Scientist: Our target is a chagasin domain-containing protein of proteinase inhibitor family I42, from Bacillales, possibly just one domain: MQQVGLESNGQMLTLQVQKQLEILLPSNPTTGYMWVEIHKGDMKFFRLDSSDIITDGSIEQYGKGGHQRWLITSISPGQSDILFRYQQPWDDTTIDQTFQLTVVVSV

The starting design is an 88-residue minibinder: MREYFLEILESLLESKVEVDEDKVYKYIEKRLKSPRERRLVEELIEELKKEAEIDAAVEKLERAYREGVSPYIIQLVMVAMIKRLRSR

Predicted starting complex, target first:
Amino acid sequence: MQQVGLESNGQMLTLQVQKQLEILLPSNPTTGYMWVEIHKGDMKFFRLDSSDIITDGSIEQYGKGGHQRWLITSISPGQSDILFRYQQPWDDTTIDQTFQLTVVVSV
Amino acid sequence: MREYFLEILESLLESKVEVDEDKVYKYIEKRLKSPRERRLVEELIEELKKEAEIDAAVEKLERAYREGVSPYIIQLVMVAMIKRLRSR
């Protein structure tokens, strides 16, 4: 499974159908800031899931240096962008950073 | 997760972070994933309103986590409750 972080901001990544991509972005919960999904992409081509639901064995988002984690699961060929903003989620005047990724799904 | 929640809560309580509680609750509503999670979060908030001690508050946060509430939602609840918890 491919994993990307802030270094992939503004990039285009190609993912074959029925594959997964993990996004890990640094986040500090003690500041009230967190990454907010502004655009989740087109669900025809891929599904974006927040992995902030804890499953057996791991709370990696909070136990590995303060990261938020998402999982992209490719569905069918196509292209769409995702956009996240690092802010206090309830206050759009506090935007600190953005993360944009173009996800291309291919056969 | 008890120590992690305690660390976050203590840091928030000592910070200068100021929030509009209603705006935080409105954002939480948008992020809830199921009727079950909504119920658990509503119960958590009501229990925290009655809680006077940090250790007991952390126990309730940990229980919500074990029952399946997202750590993100728990973080947002702590942020929403800052003023109430500081006044105790």
């Amino acid at each position: 499974m491919q994993q990307v972080g802030l270094e992939s901001n503004g990039q285009m990544l190609t993912l074959q159908v029925q594959k997964q991509l993990e996004i890990l972005l640094p986040s500090n919960p003690t500041t009230g800031y967190m990454w907010v999904e502004i655009h989740k992409g087109d669900m025809k081509f891929f599904r974006l899931d927040s992995s902030d639901i804890i499953t057996d064995g791991s709370i990696e988002q909070y136990g590995k240096g303060g990261h938020q984690r998402w999982l992209i699961t490719s569905i069918s060929p196509g292209q769409s962008d995702i956009l996240f903003r690092y802010q206090q989620p309830w206050d759009d005047t506090t935007i600190d950073q953005t993360f944009q990724l173009t996800v291309v799904v291919s056969v | 997760m008890r120590e992690y929640f305690l660390e976050i809560l203590e840091s928030l309580l000592e910070s200068k972070v100021e929030v509009d509680e209603d705006k935080v609750y409105k954002y939480i509503e948008k992020r809830l994933k199921s009727p079950r999670e909504r119920r658990l979060v509503e119960e958590l908030i009501e229990e925290l309103k009655k809680e006077a001690e940090i250790d007991a508050a952390v126990e309730k946060l940990e229980r919500a986590y074990r029952e399946g509430v997202s750590p993100y939602i728990i973080q947002l609840v702590m942020v929403a409750m800052i003023k109430r918890l500081r006044s105790r």

How does it sit?

Colleague: Every structure and outcome here is computed, not measured. The binder's I8 and Q75 rest on target P29, and its S11 and L12 on target T30. Binder V19, K23, V24, L76 and V79 surround W90 in a target loop. Binder Y27 meets target P89, Y72 covers the target's strands, and R31 forms a salt bridge with target E37.

Scientist: What do Y65I in helix 4, and Y72Q and V79I in helix 5, do?

Colleague: Predicted binding is essentially unchanged, so the starting design remains the template. Q72 keeps target M34 but loses the tyrosine's contacts with D52 and Q68, while I79 adds target G32 to W90, perhaps compensating. Binder position 65 has no lasting contact either way.

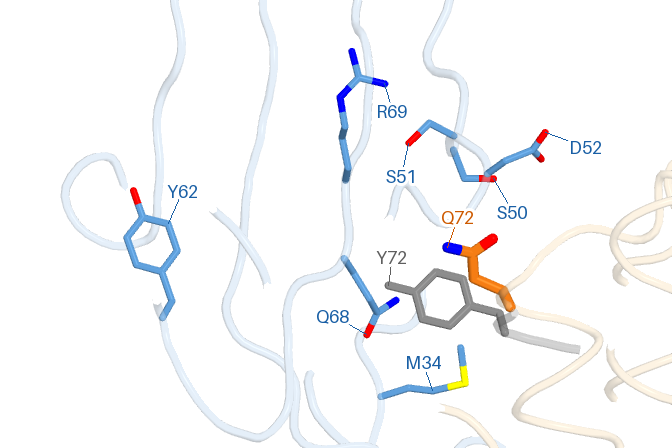
Y72Q, with the old side chain gray and the new one orange, near target M34, D52 and Q68 in blue. Throughout, dashed lines are the polar contacts of just the one model drawn; the text counts only contacts that most of the models share.

Scientist: And I8W and S11D in helix 1, with V19I in the following loop?

Colleague: They are expected to reduce affinity. The mutant cannot be placed reliably, so the fate of the contacts with target P29, T30 and W90 is unknown. Tryptophan's bulk or aspartate's charge might be responsible.

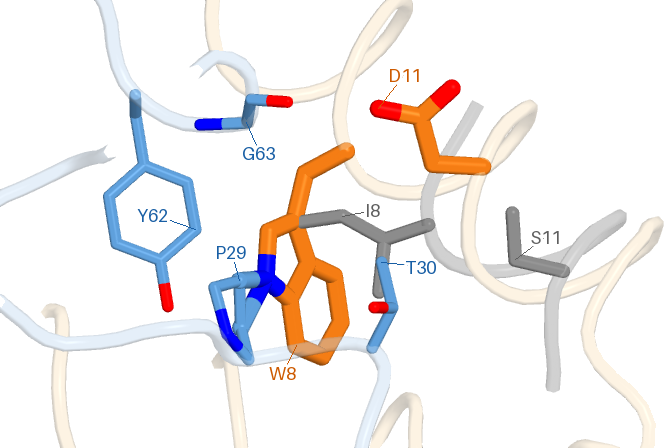
I8W and S11D with target P29 and T30.

Scientist: What about L12G, Y72M and Q75I?

Colleague: Predicted affinity stays about level, and the template is kept. The binder shifts, and G12 only grazes target T30. M72 lies against target M34, I53 and Q68, with a backbone hydrogen bond to D52. I75 still touches target P29 but loses glutamine's hydrogen bond to it. Gains and losses may cancel.

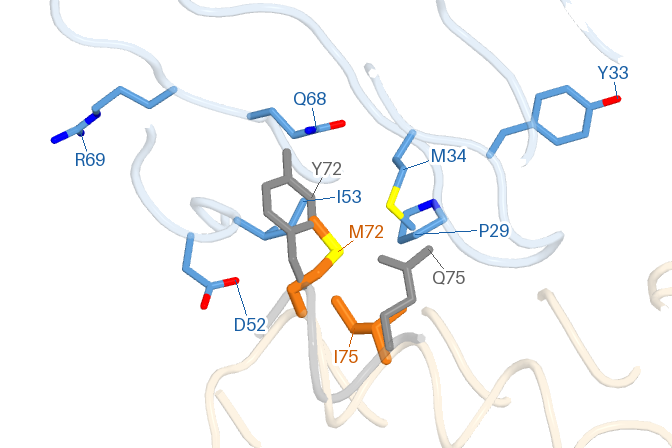
Y72M and Q75I near target P29, M34, I53 and Q68.

Scientist: And V19P alone?

Colleague: Predicted binding is greatly improved, and this becomes the template. Proline rests on target W90 as valine did. Binder V17 joins it as L76 lets go, and binder Y27 reaches target V36. Proline restricts the backbone, so it may hold the loop in a shape that suits the tryptophan.

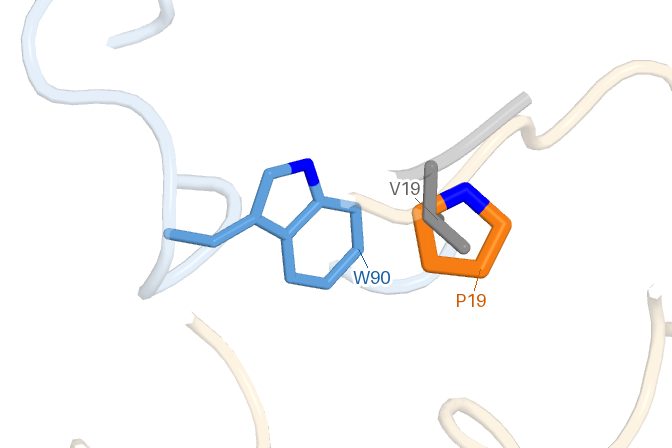
V19P beside target W90.

Scientist: What of K23N and V24H in helix 2, with Q75N?

Colleague: They are predicted to destabilize the complex severely. N23 nearly loses target W90, which lysine's long chain covered. H24 touches target P89 as well as W90, and N75 keeps target P29. Polar groups may suit these nonpolar rings poorly.

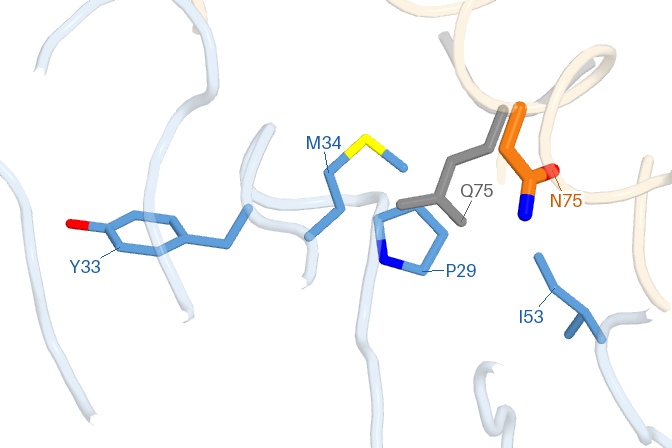
Q75N near target P29, M34 and I53.

Scientist: And V24Y by itself?

Colleague: Expected affinity falls sharply, and no dependable placement emerges. Valine fits against target W90, where tyrosine is probably too large.

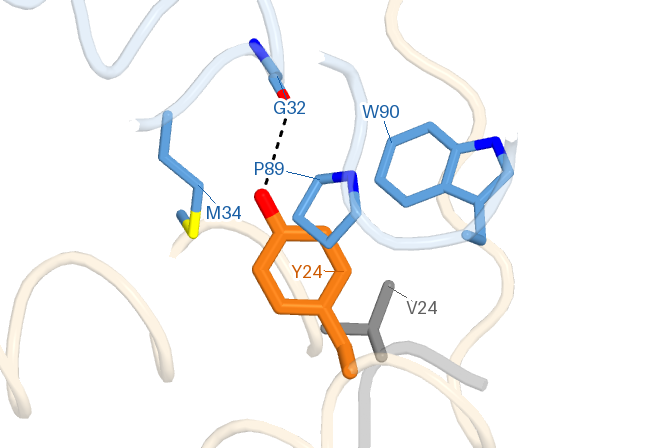
V24Y with target P89 and W90.

Scientist: How about E7S, I8V and S11G in helix 1?

Colleague: Predicted binding is about the same, so the template stands. S7 reaches target I59 and Y62, where glutamate had no regular partner. V8 keeps target P29, while G11 mostly loses target T30, possibly offsetting the gain.

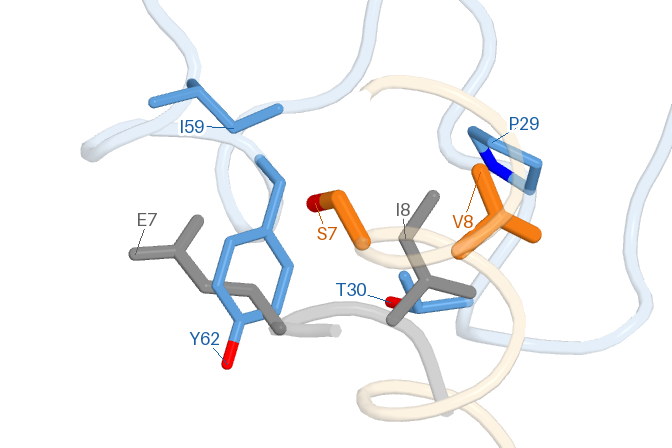
I8V and E7S near target P29, I59 and Y62.

Scientist: And E7S and I8V with Q75I?

Colleague: This combination is expected to enhance affinity and becomes the template. S7 now meets target K64, which also hydrogen-bonds to binder S11, and V8 keeps target P29. I75 extends from target P29 to M34, a plausible match for a hydrophobic side chain, though no mutant tests it alone.

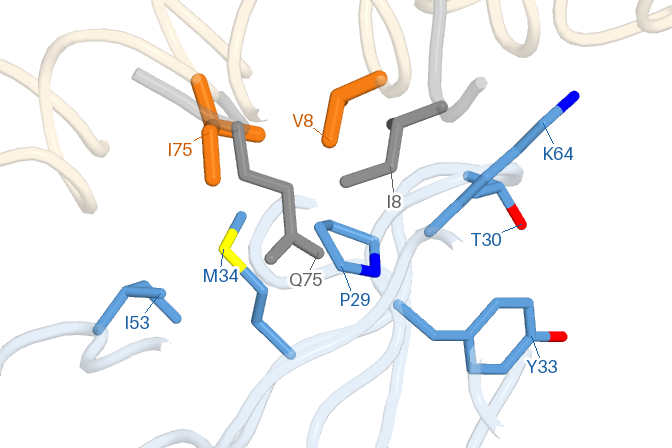
Q75I and I8V near target P29, T30 and M34.

Scientist: What does M1L do at the binder's N-terminus?

Colleague: Predicted binding is greatly reduced. Leucine loses methionine's contact with target T55, and binder S7 and S11 release target K64, suggesting that helix 1 settles differently.

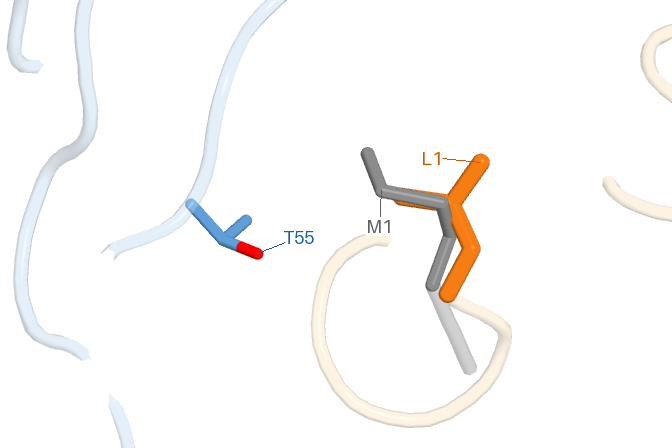
M1L with target T55.

Scientist: And M1L with S7T and the loop replacement V17I?

Colleague: Together they are expected to reduce affinity. L1 retains target T55 here, so leucine can reach it. But T7 and S11 lose target K64, and I17 only skims target T31, where valine sat. Losing those contacts may be the cost.

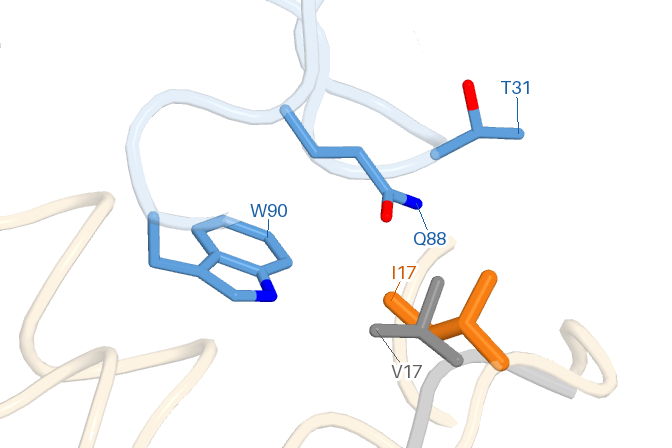
V17I near target T31, Q88 and W90.

Scientist: What about S11G, L76G and V79A?

Colleague: The complex is predicted to be much less stable. G76 gives up leucine's contacts with target M34, P89 and W90, although A79 still reaches W90. G11 loses its hydrogen bond to target K64. Glycine at 76 could leave a cavity and loosen helix 5, but its effect isn't isolated.

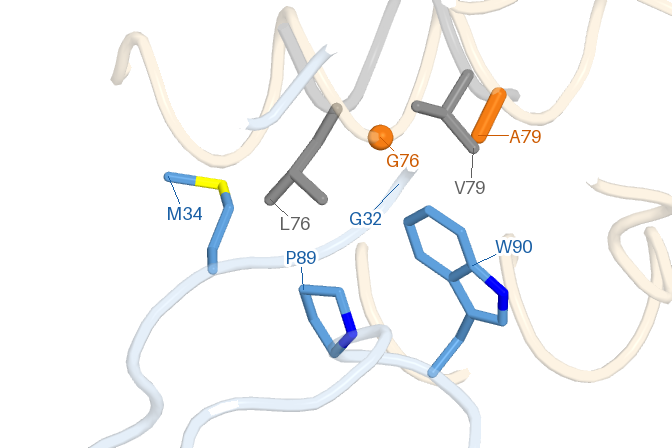
L76G and V79A near target M34, P89 and W90.

Scientist: And P71Y in helix 5?

Colleague: It is expected to reduce affinity substantially. Proline touches target D52 and I53; tyrosine gains a backbone hydrogen bond to D52 but loses I53. Binder Y4 also leaves target I53 and T55, so the larger ring may disturb its neighbours.

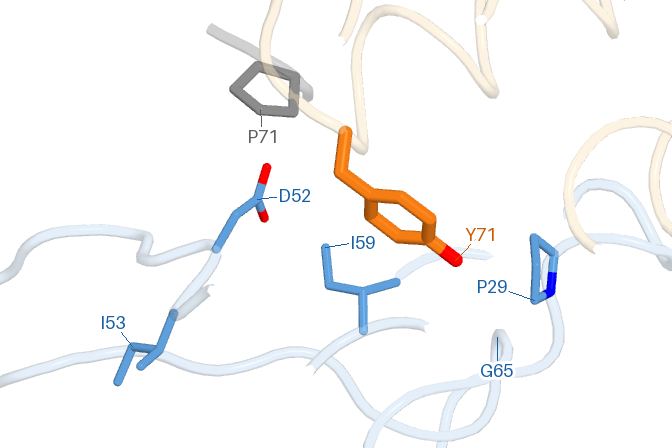
P71Y near target D52 and I53.

Scientist: How do Y4D in helix 1, V17Q and V24L fare?

Colleague: Predicted binding is much weaker, and the binder sits differently. Q17 trades target T31 for a hydrogen bond to Q88, and L24 keeps target W90. D4 loses tyrosine's contacts with target I53, T55 and G65 and lies by target E60, where like charges probably repel.

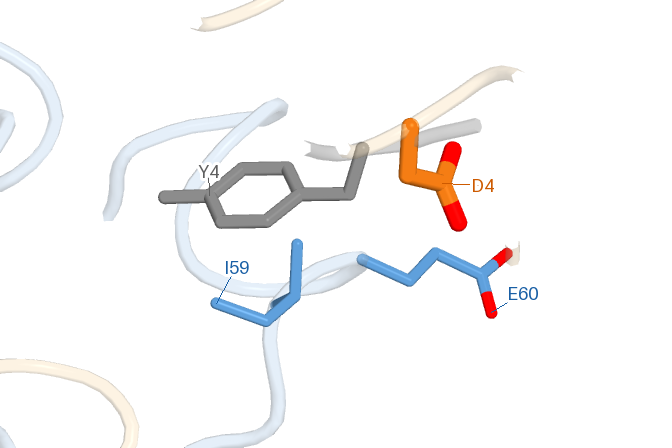
Y4D near target I59 and E60, with the old binder laid onto the new pose.

Scientist: And I54L in helix 4?

Colleague: It is predicted to destabilize the complex. Neither side chain consistently touches the target, so direct contacts don't explain this. Binder S7 and L12 lose target K64 and T31, respectively, perhaps through altered internal packing.

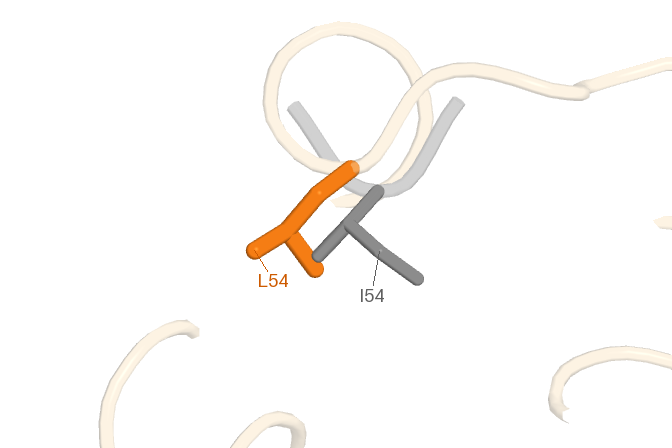
I54L, with no target residue close enough to draw.

Scientist: What about L12I in helix 1?

Colleague: Expected affinity drops steeply. Isoleucine keeps target T30 but loses T31, and binder S7 and S11 lose target K64. Branching closer to the backbone may fit this spot poorly.

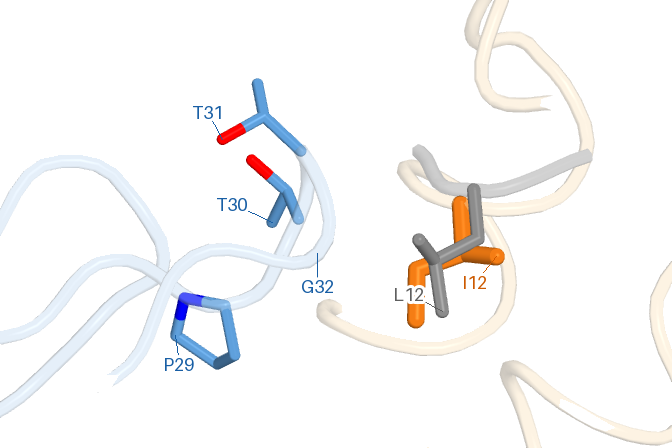
L12I beside target T30 and T31.

Scientist: And S7R, K23R and S70D, the latter in the loop before helix 5?

Colleague: They are predicted to destabilize the complex strongly. R7 loses target K64 and only brushes D56, while R23 keeps target W90. D70 exchanges a faint touch on target D52 for one on S51. Arginine may be unwelcome near the target's lysine, though the replacements aren't separated.

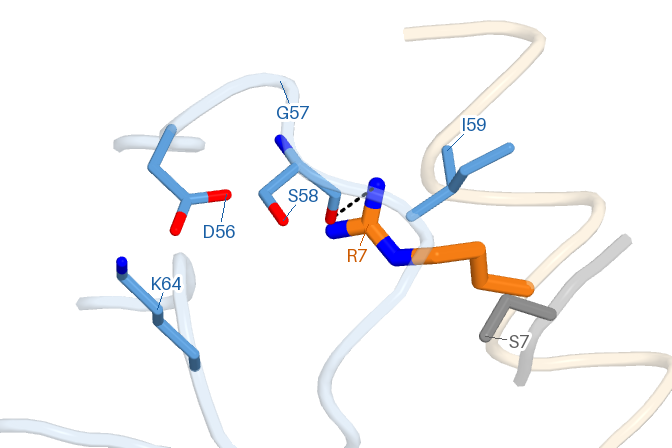
S7R near target D56 and K64.

Scientist: What does S70K do alone?

Colleague: Predicted binding is greatly reduced. Lysine loses serine's faint contact with target D52, and binder Y72 loses a hydrogen bond to the backbone of target W35. Both mutants with a charge here fare poorly, so loop shape may matter, but the contacts leave that unclear.

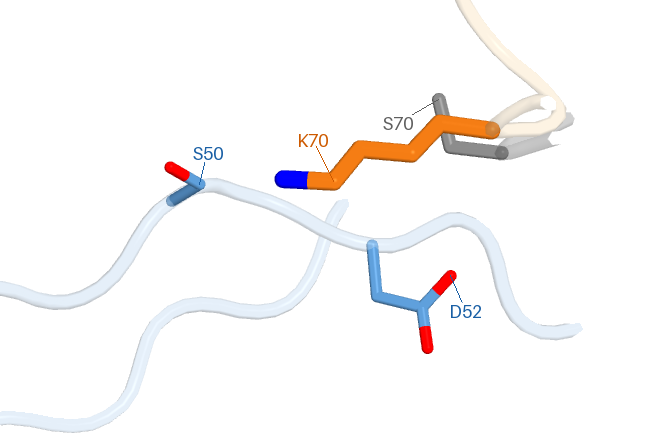
S70K with target S50 and D52.

Scientist: And S11G, V17L and Y72F?

Colleague: Predicted binding is improved, and this mutant becomes the template. L17 moves from target T31 to W90, which binder Y27 also reaches. F72 keeps target M34 and gains P89, giving up I53, Q68 and hydrogen bonds to W35 and D52. G11 loses its hydrogen bond to target K64. Nonpolar packing may outweigh those losses, but no single replacement can be credited.

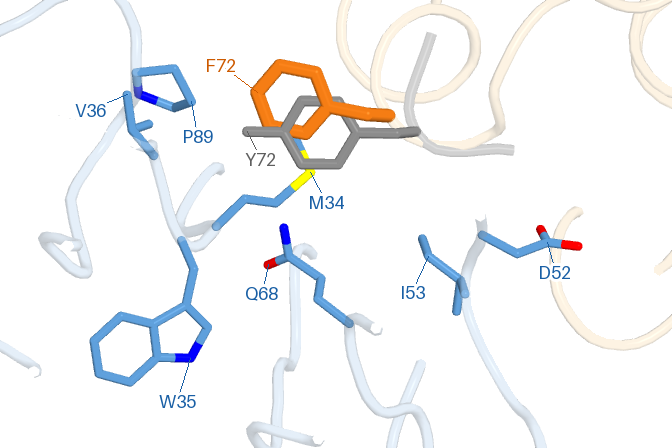
Y72F near target M34, W35 and P89.

Scientist: Which design is best overall?

Colleague: That one, with predicted binding far better than at the start. It carries E7S, I8V, S11G, V17L, V19P, Y72F and Q75I: MREYFLSVLEGLLESKLEPDEDKVYKYIEKRLKSPRERRLVEELIEELKKEAEIDAAVEKLERAYREGVSPFIIILVMVAMIKRLRSR

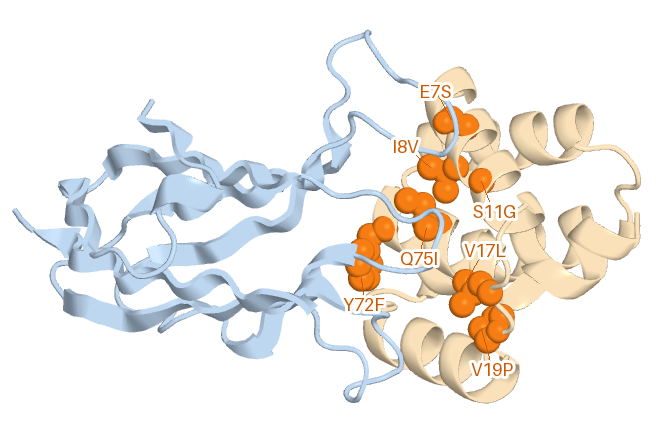
The whole final complex, with the target pale blue, the binder pale orange and side chains that differ from the start as orange spheres.

Scientist: So what does this target want?

Colleague: The predictions favor a largely nonpolar enclosure for target W90, built from binder L17, P19, K23, V24, Y27, L76 and V79, with proline at 19 the clearest single gain. They also favor hydrophobic residues at binder positions 71, 72, 75 and 76, covering target P29, M34, I53 and P89.

In helix 1, the favored binder has Y4 on target I53 and T55, V8 on target P29 and L12 on target T30. Its small S7 hydrogen-bonds to the backbone of target E60, Y62 and G63. Elsewhere, binder R31 pairs with target E37, and binder Y65 hydrogen-bonds to target D52.

The predictions argue against tyrosine at binder positions 24 or 71, lysine at 70, and combinations that shrink L76 and V79 or put asparagine and histidine beside target W90. Even the conservative M1L, L12I and I54L are expected to reduce affinity, so shape appears to matter alongside hydrophobicity.